Designing an antibody Fv against a (p)ppGpp synthase/HD superfamily hydrolase

One loop glutamine stands out at this site because both chains of the starting antibody touch it. It belongs to a (p)ppGpp synthase/HD superfamily hydrolase from Hyphomicrobiales, and shares the site with a markedly acidic stretch. Nothing here comes from an assay: all structures and effects on binding are a model's predictions.

Target sequence: MTMLRDAITMAALAHDGQTDKIGAPYIFHPLRVASTFSDEMLQVIAVLHDVVEDTDTALSDIDARFPQAVVNAVEALTRRSEESYKKFIDRVALNPNARLVKIADIRDNLRPGRTPSSAV

Starting Fv: VH: QVQLQESGPGLVKPSETLSLTCAVSGHSISEGYKYGWIRQPPGRGLEWIGSIRVGGSISTNPSLKSRATISVDTSKNQFSLKLNSVTAADTAVYYCARKDYTTKQFAYWGQGTLVTVSS VL: DIQLTQSPSFLSASVGDRVTIICRASQGAGNSAAWYQQKPGKAPKLLIYATSNLLSGVPSRFSGSGSGTEFTLTISSLQPEDFATYYCQQRRGAFITFGQGTKVEIK

Predicted complex (target, then binder):
């Protein structure tokens, strides 16, 4: 409970002002992904999964507040320089927690009702 | 080898929509890199317009958020900027750019394209 | 929202001079400061990231330092190819801000 609260607080502050492709607050995406899990560790990882990728949050900020298992999973979910998407996905698959979160992440990204169009 | 190339009209009339496209080569835009638009009025400094990651977040400069839309077309390996209701103040060189994951900064830039807003 | 002010806006210097450019932020931004070099008609080029880390291929005469709200770019011995405009950049959360630029001209 306290760990999930801390994760939600960090993610909400980090993602402030970001949107998804339909203009909704971006924080709703990691929250929806987290809500698909009942396990607190997976919920925490899901909430934090994009903070390094999409914000100025460093892995060291996560390491200061969260267990090594969370740090390792968020690191696995963060793309590396010069890493092809295939190599990235293969690397994610090697971390059991990251793999489960990534599957839920992809599923959320494919939700019906979105338009891929850039129409104004 | 990463290359980015801006394209679009060089002249746009006031009140109309500025539309630019950045063609990405050397990799697939679906690989999840973060891309952005930065502009520079003639003789002036750089202004970040916004950033996008395919499958992720979009961030837009708060001063432009009501007018600017950034989007991706993965089938064409392109991302785009639309800026509505332009005025002469929107005259600038427009750059597209890609971030490097290690530095978390825009390390790959297009050559820039001048867009003039004039009657 | 972070506002960045560079000092000086213009600088006239000779080859061999030590050059110091200061970037002040309206609020702290951790170690996210970056510096770009831009020559006329060219796109900006990243020099320094995370306050003090030189990008591969950047000459060692360039250095960055700072913390909190004040960050510095130093060129220890100015070379002919260093006459350019320099921009600091900070990131807070999702938002990116550039300083107004410092033009370094030959004296």
């Amino acid at each position: 409970m306290t760990m999930l609260r801390d994760a939600i607080t960090m993610a909400a502050l980090a993602h402030d002002g970001q949107t998804d492709k339909i203009g909704a607050p971006y924080i709703f995406h990691p929250l929806r992904v987290a809500s698909t899990f009942s396990d607190e560790m997976l919920q925490v990882i899901a909430v934090l999964h994009d903070v390094v990728e999409d914000t100025d949050t460093a892995l060291s900020d996560i390491d200061a507040r969260f267990p090594q298992a969370v740090v390792n999973a968020v690191e696995a979910l963060t793309r590396r320089s010069e890493e092809s998407y295939k190599k990235f996905i293969d690397r994610v698959a090697l971390n059991p927690n990251a793999r489960l979160v990534k599957i839920a992440d992809i599923r959320d990204n494919l939700r019906p009702g979105r338009t891929p169009s850039s129409a104004v | 080898q990463v290359q980015l190339q801006e394209s679009g009209p060089g002249l746009v009339k006031p009140s109309e929509t500025l539309s630019l496209t950045c063609a990405v080569s050397g990799h697939s835009i679906s690989e999840g890199y973060k891309y952005g638009w930065i502009r520079q009025p003639p003789g002036r400094g750089l202004e970040w317009i916004g950033s996008i990651r395919v499958g992720g977040s979009i961030s837009t400069n708060p001063s432009l958020k009501s007018r600017a839309t950034i989007s991706v077309d993965t089938s064409k390996n392109q991302f785009s900027l639309k800026l509505n209701s332009v005025t002469a103040a929107d005259t600038a060189v427009y750059y597209c750019a890609r971030k490097d994951y290690t530095t978390k900064q825009f390390a790959y830039w297009g050559q820039g394209t001048l867009v003039t807003v004039s009657s | 929202d972070i506002q960045l002010t560079q000092s000086p806006s213009f600088l006239s210097a000779s080859v061999g001079d030590r050059v110091t450019i200061i970037c002040r932020a309206s609020q702290g931004a951790g170690n996210s400061a970056a510096w770009y070099q831009q020559k006329p008609g060219k796109a900006p080029k990243l020099l320094i990231y995370a306050t003090s880390n030189l990008l591969s291929g950047v000459p060692s005469r360039f250095s960055g330092s700072g913390s909190g709200t004040e960050f510095t770019l130093t060129i220890s011995s100015l070379q002919p190819e260093d006459f350019a405009t320099y921009y600091c950049q900070q990131r807070r959360g999702a938002f990116i801000t550039f300083g107004q630029g410092t033009k370094v001209e030959i004296k």

Numbering runs sequentially along each chain, with no antibody scheme applied. Binder residues carry the prefix VH or VL, and all others, including that glutamine, Q18, are the target's. Each variant is built on and compared with the incumbent, the best design so far.

What does VL R91L, in CDR-L3, do? It ranks far better and becomes the incumbent. Arginine and leucine both rest against D56, and the arginine makes no salt bridge there, so a compact nonpolar side chain may fill the space at less cost. Elsewhere, hydrogen bonds appear from VH R53 to Y26 and from the VH T102 backbone to S81, and VH K104 settles against V52.

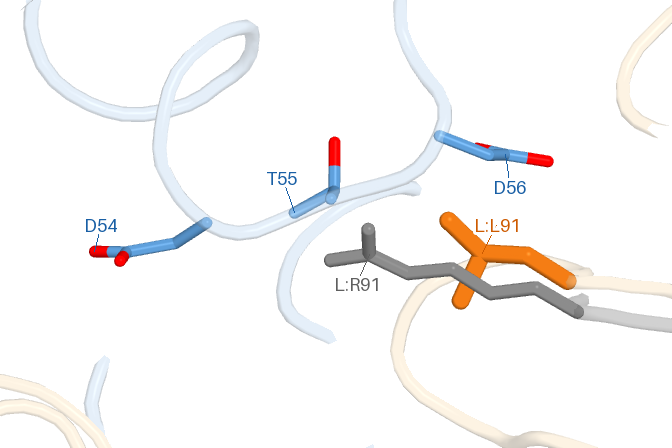
VL R91L near target D54, T55 and D56, with the old side chain gray, the new one orange and target residues blue. Dashes in these pictures mark polar contacts in a single prediction; the text goes by what most predictions agree on, which may be fewer bonds.

How does VH G55Y, in CDR-H2, fare? It ranks about the same, so the incumbent stays. Glycine only grazes N109, and the much larger tyrosine merely brushes Y26 and N109. VH I58 gains contact with K21 while VH R53 loses its bond to Y26 and its packing against D54, changes that may cancel.

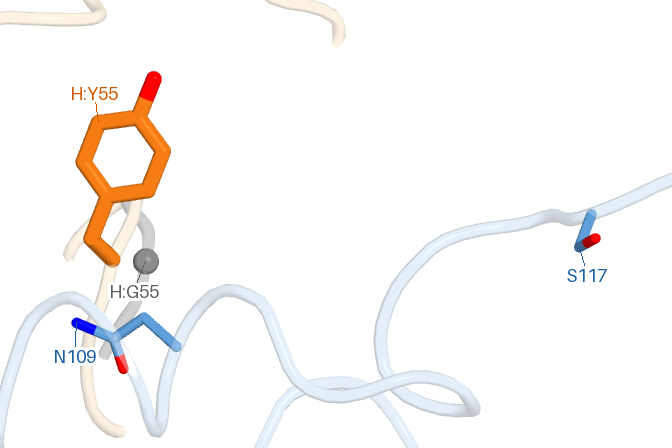
VH G55Y with target N109 and S117.

What if VH G55Y comes with VH T102D, in CDR-H3? The pair ranks better, and both edits are carried forward. The tyrosine now lies against V120. Aspartate keeps threonine's hydrogen bonds to S81, adds one to that serine's backbone and fits closely against it. Since the tyrosine alone makes little difference, the gain probably depends on the aspartate, whose carboxylate can accept bonds from both a hydroxyl and a backbone amide.

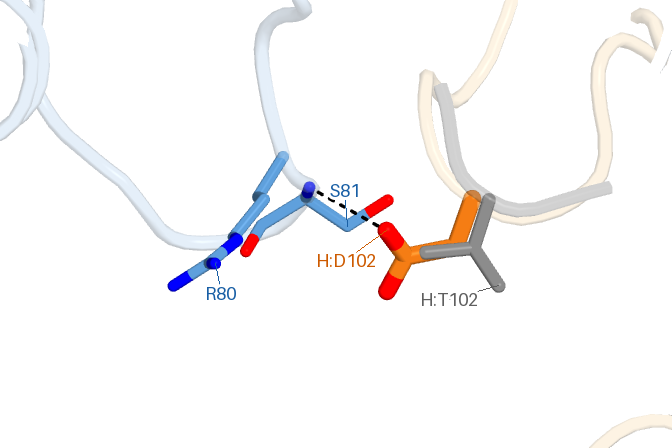
VH T102D beside target R80 and S81.

Does VH I58L, in CDR-H2, change the ranking? Hardly, and isoleucine is retained. Leucine loses the contact with K21 but preserves the backbone-to-backbone hydrogen bond with T19, which suggests that the main chain matters more here than the branching of the side chain.

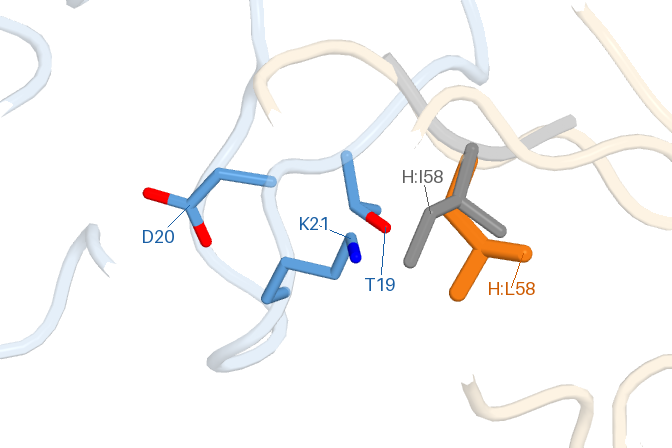
VH I58L alongside target T19, D20 and K21.

What follows from VH K34I, in CDR-H1? This variant ranks better and takes over as incumbent. Lysine forms a salt bridge with D54 and a hydrogen bond to its backbone, whereas isoleucine only skims E53 and D54. The contacts do not explain the gain. Possibly, stripping water from the lysine costs more than its bonds repay.

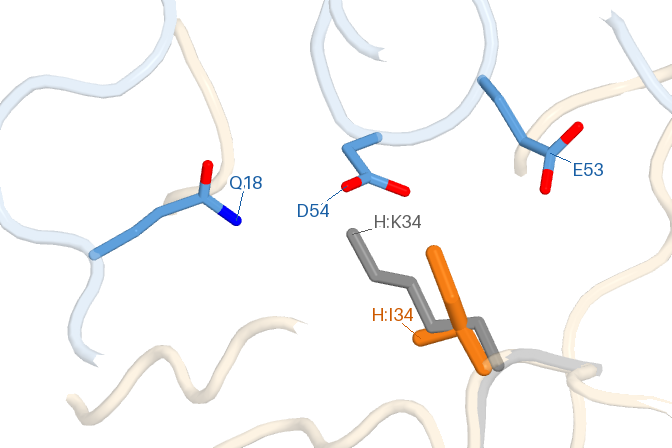
VH K34I with target Q18, E53 and D54.

Where does VH G32D, also in CDR-H1, rank? About level with the incumbent, which remains. Like glycine, aspartate scarcely reaches R79, so the opposite charges form no salt bridge. The backbones of VH R53, VH V54 and VH G56 gain hydrogen bonds to K21, while VH Y101 loses its bond to R79.

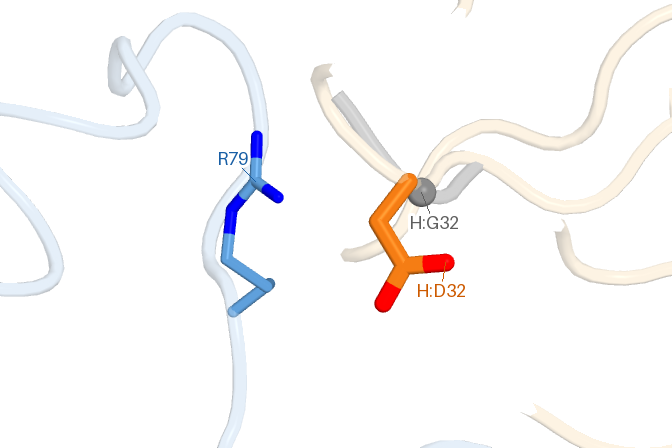
VH G32D and target R79.

And VH G32D together with its neighbor VH E31D? The ranking is again essentially unchanged, and the pair is set aside. VH D31 keeps the backbone bond to R79 and adds contact with Y85, but VH D32 sits near the similarly charged E53. CDR-H2 engages K21 more closely, and VH Y101 again loses its R79 bond, so gains and costs may balance.

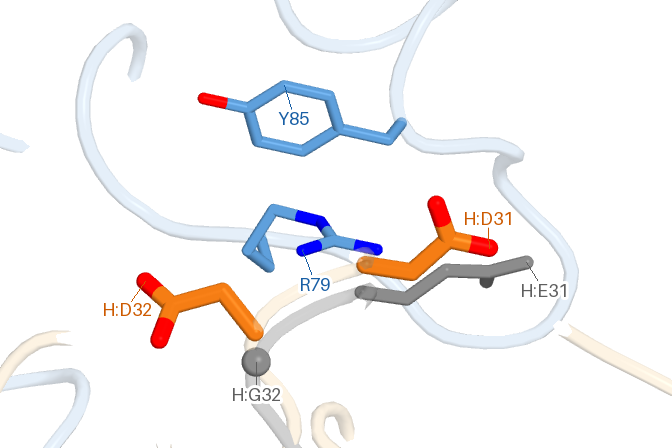
VH E31D and VH G32D near target R79 and Y85.

What does removing a charge with VH E31Q do? It ranks about the same and is not adopted. Glutamate and glutamine both bond to R79 through their backbone, an interaction that needs no side-chain charge.

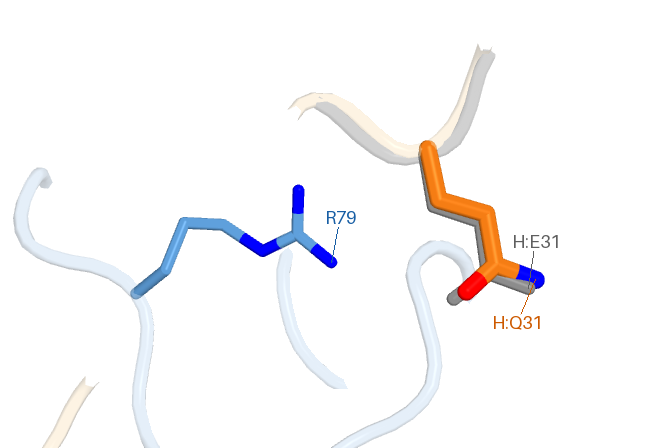
VH E31Q beside target R79.

How do VH D102Y, in CDR-H3, and VL F95R, in CDR-L3, fare together? They rank far worse and are dropped. Tyrosine trades the aspartate's hydrogen bonds to S81 for a glancing touch, and arginine finds no lasting partner where phenylalanine lay against G17. VH Y101 also exchanges bonds to R79 and S81 for one to E53, and VH R53 loses its E53 salt bridge. Either edit could be responsible, or both.

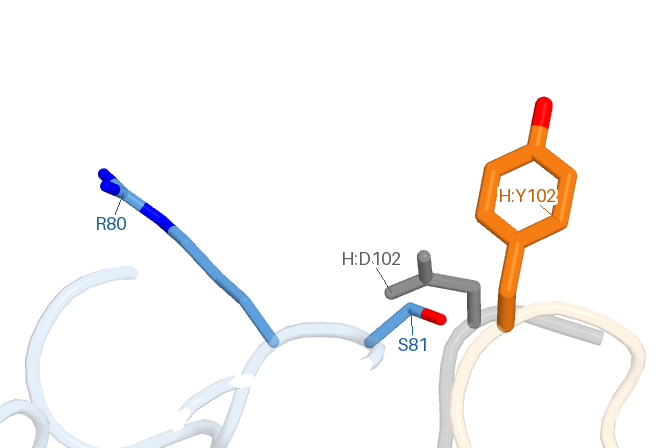
VH D102Y with target R80 and S81.

What about VH S59Y, in CDR-H2? This single edit ranks far worse, so serine stays. Both residues hydrogen-bond to Q18, and tyrosine also presses against it, so the contacts offer no clear cause. The ring may be too bulky for a spot that a small hydroxyl already serves.

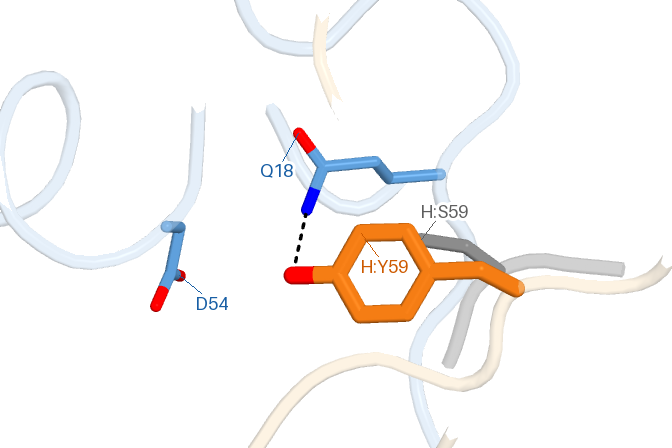
VH S59Y near target Q18 and D54.

What happens when VH G56D in CDR-H2, VH Y101D and VH K104R in CDR-H3, and VL R92W in CDR-L3 are combined? The variant ranks far worse, and none is kept. In the incumbent, VH Y101 lies against E53, R79 and R80, and VH K104 bonds to the backbones of V52, T55 and T57; the other two positions touch the target only lightly. The variant cannot be placed reliably on the target, so its contacts are unknown. Losing the ring and adding acids near an acidic surface are plausible causes, but neither is isolated.

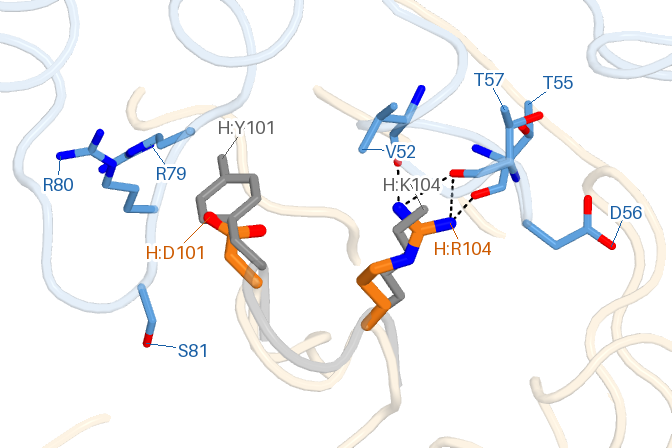
VH K104R and VH Y101D with target V52, T55, T57, R79, R80 and S81.

How do VH E31D and VH G32D do when joined by VH V54T in CDR-H2 and VH Q105R in CDR-H3? Together they rank better, and all four enter the incumbent. VH D31 adds contact with Y85, while VH D32 stays at the fringe of R79. VH T54 bonds to K21 through its backbone, where valine just brushed P116, and its loop neighbors engage K21 too. Neither residue at VH position 105 holds a contact with the target. The CDR-H1 pair alone is neutral, so the gain seems to need at least one of the other edits. Similar K21 bonds occur in variants that rank level, so they are an incomplete explanation.

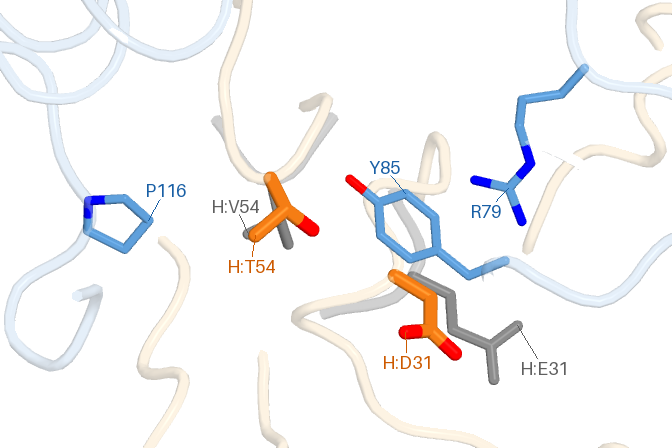
VH E31D and VH V54T with target R79, Y85 and P116.

What is the effect of VH D32E in CDR-H1 plus VH Y55M in CDR-H2? The ranking barely moves, leaving the incumbent in place. Glutamate remains as peripheral as aspartate. Methionine gives up tyrosine's backbone bond to N109 and its fit against N109 and P116, only grazing K21, N109 and R114. Some K21 bonds also go, while VH S57 gains one to D54. The ring at VH position 55 again appears dispensable.

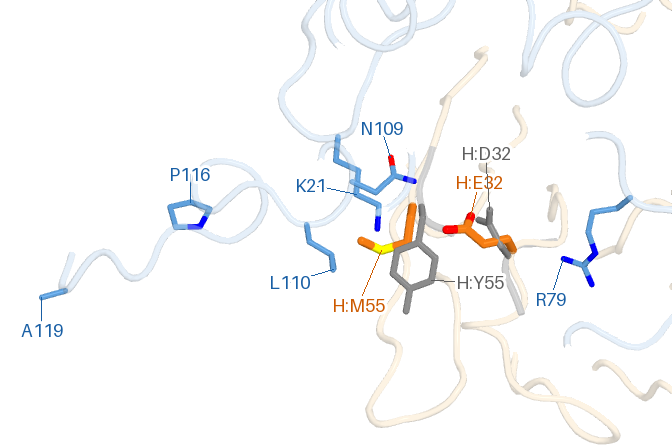
VH Y55M and VH D32E with target K21, R79, N109 and P116.

Where does a variant with VH G56P in CDR-H2, VH D100E in CDR-H3, and VL G93D and VL A94M in CDR-L3 land? It ranks far worse and is discarded. Proline, which has no amide hydrogen and restricts the backbone, contacts K21 and R114, but the loop's backbone bonds to K21 vanish. VH E100 keeps the S81 bond while approaching acidic E82. VL D93 loses glycine's bonds with D56 and sits near acidic D16. VL M94 extends beyond Q18 to H15, D54 and T55. Repulsion and altered loop shape may outweigh the added contacts, though no edit can be singled out.

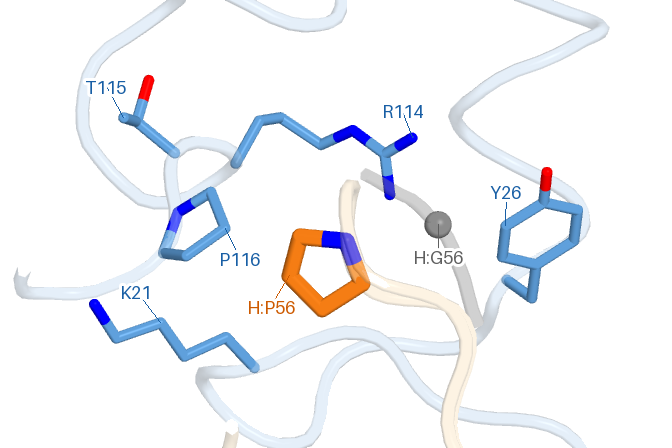
VH G56P among target K21, Y26, R114 and P116.

What comes of VH I52R and VH G56Q in CDR-H2, VH Y101Q in CDR-H3 and VL L91N in CDR-L3? The set ranks far worse, and the incumbent stands. Arginine loses isoleucine's close fit against K21, itself positively charged. VH Q56 bonds to Y26 in place of K21. VH Q101 bonds to E53 and touches R80 and S81 but lets go of R79, and VL N91 hardly meets D56. The loss of nonpolar packing is a likely factor, although each edit's share is unknown.

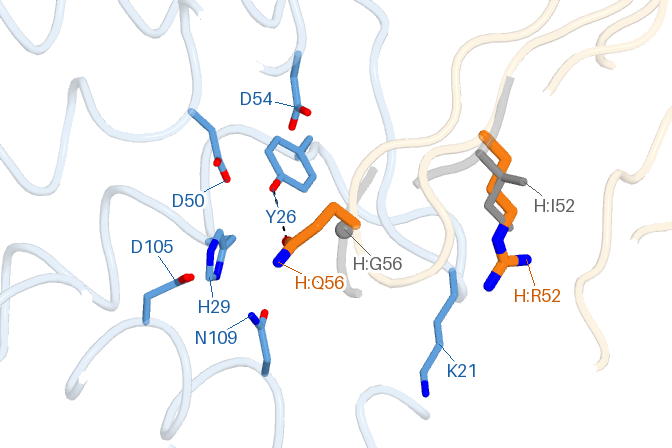
VH G56Q and VH I52R with target K21, Y26, D50 and D54.

The best design overall carries VL R91L with VH E31D, VH G32D, VH K34I, VH V54T, VH G55Y, VH T102D and VH Q105R. It ranks far better than the start, and its interface is predicted with confidence.

Final Fv: VH: QVQLQESGPGLVKPSETLSLTCAVSGHSISDDYIYGWIRQPPGRGLEWIGSIRTYGSISTNPSLKSRATISVDTSKNQFSLKLNSVTAADTAVYYCARKDYDTKRFAYWGQGTLVTVSS VL: DIQLTQSPSFLSASVGDRVTIICRASQGAGNSAAWYQQKPGKAPKLLIYATSNLLSGVPSRFSGSGSGTEFTLTISSLQPEDFATYYCQQLRGAFITFGQGTKVEIK

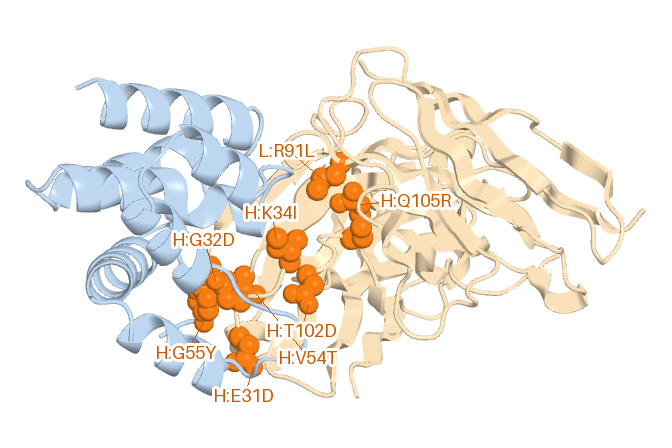
The whole final complex, with the target pale blue, the binder pale orange and side chains that differ from the start as orange spheres.

What, then, does this target want? Along its acidic stretch, the predictions favor positive charge at particular places: VH R53 forms salt bridges with D50, E53 and D54, and VH K104 bonds to the target's backbone. At VL position 91 and VH position 34, leucine and isoleucine rank better than arginine and lysine, despite the nearby acids.

On the loop from R79 to S81, the favored designs use an aromatic ring at VH Y101 and a short hydrogen-bond acceptor at VH D102. From G17 to K21, they use nonpolar packing by VL F95 and VH I52, small hydroxyls at VH S57 and VH S59, and bonds from the CDR-H2 backbone. VH positions 31, 32, 55 and 58 tolerate the alternatives tried.

The predictions argue most directly against a bulky ring at VH S59. With less certainty, because those edits come in groups, they also disfavor replacing VH G56 or VL G93, giving up VH Y101, VH D102 or VL F95, and bringing acidic side chains close to D16 or E82.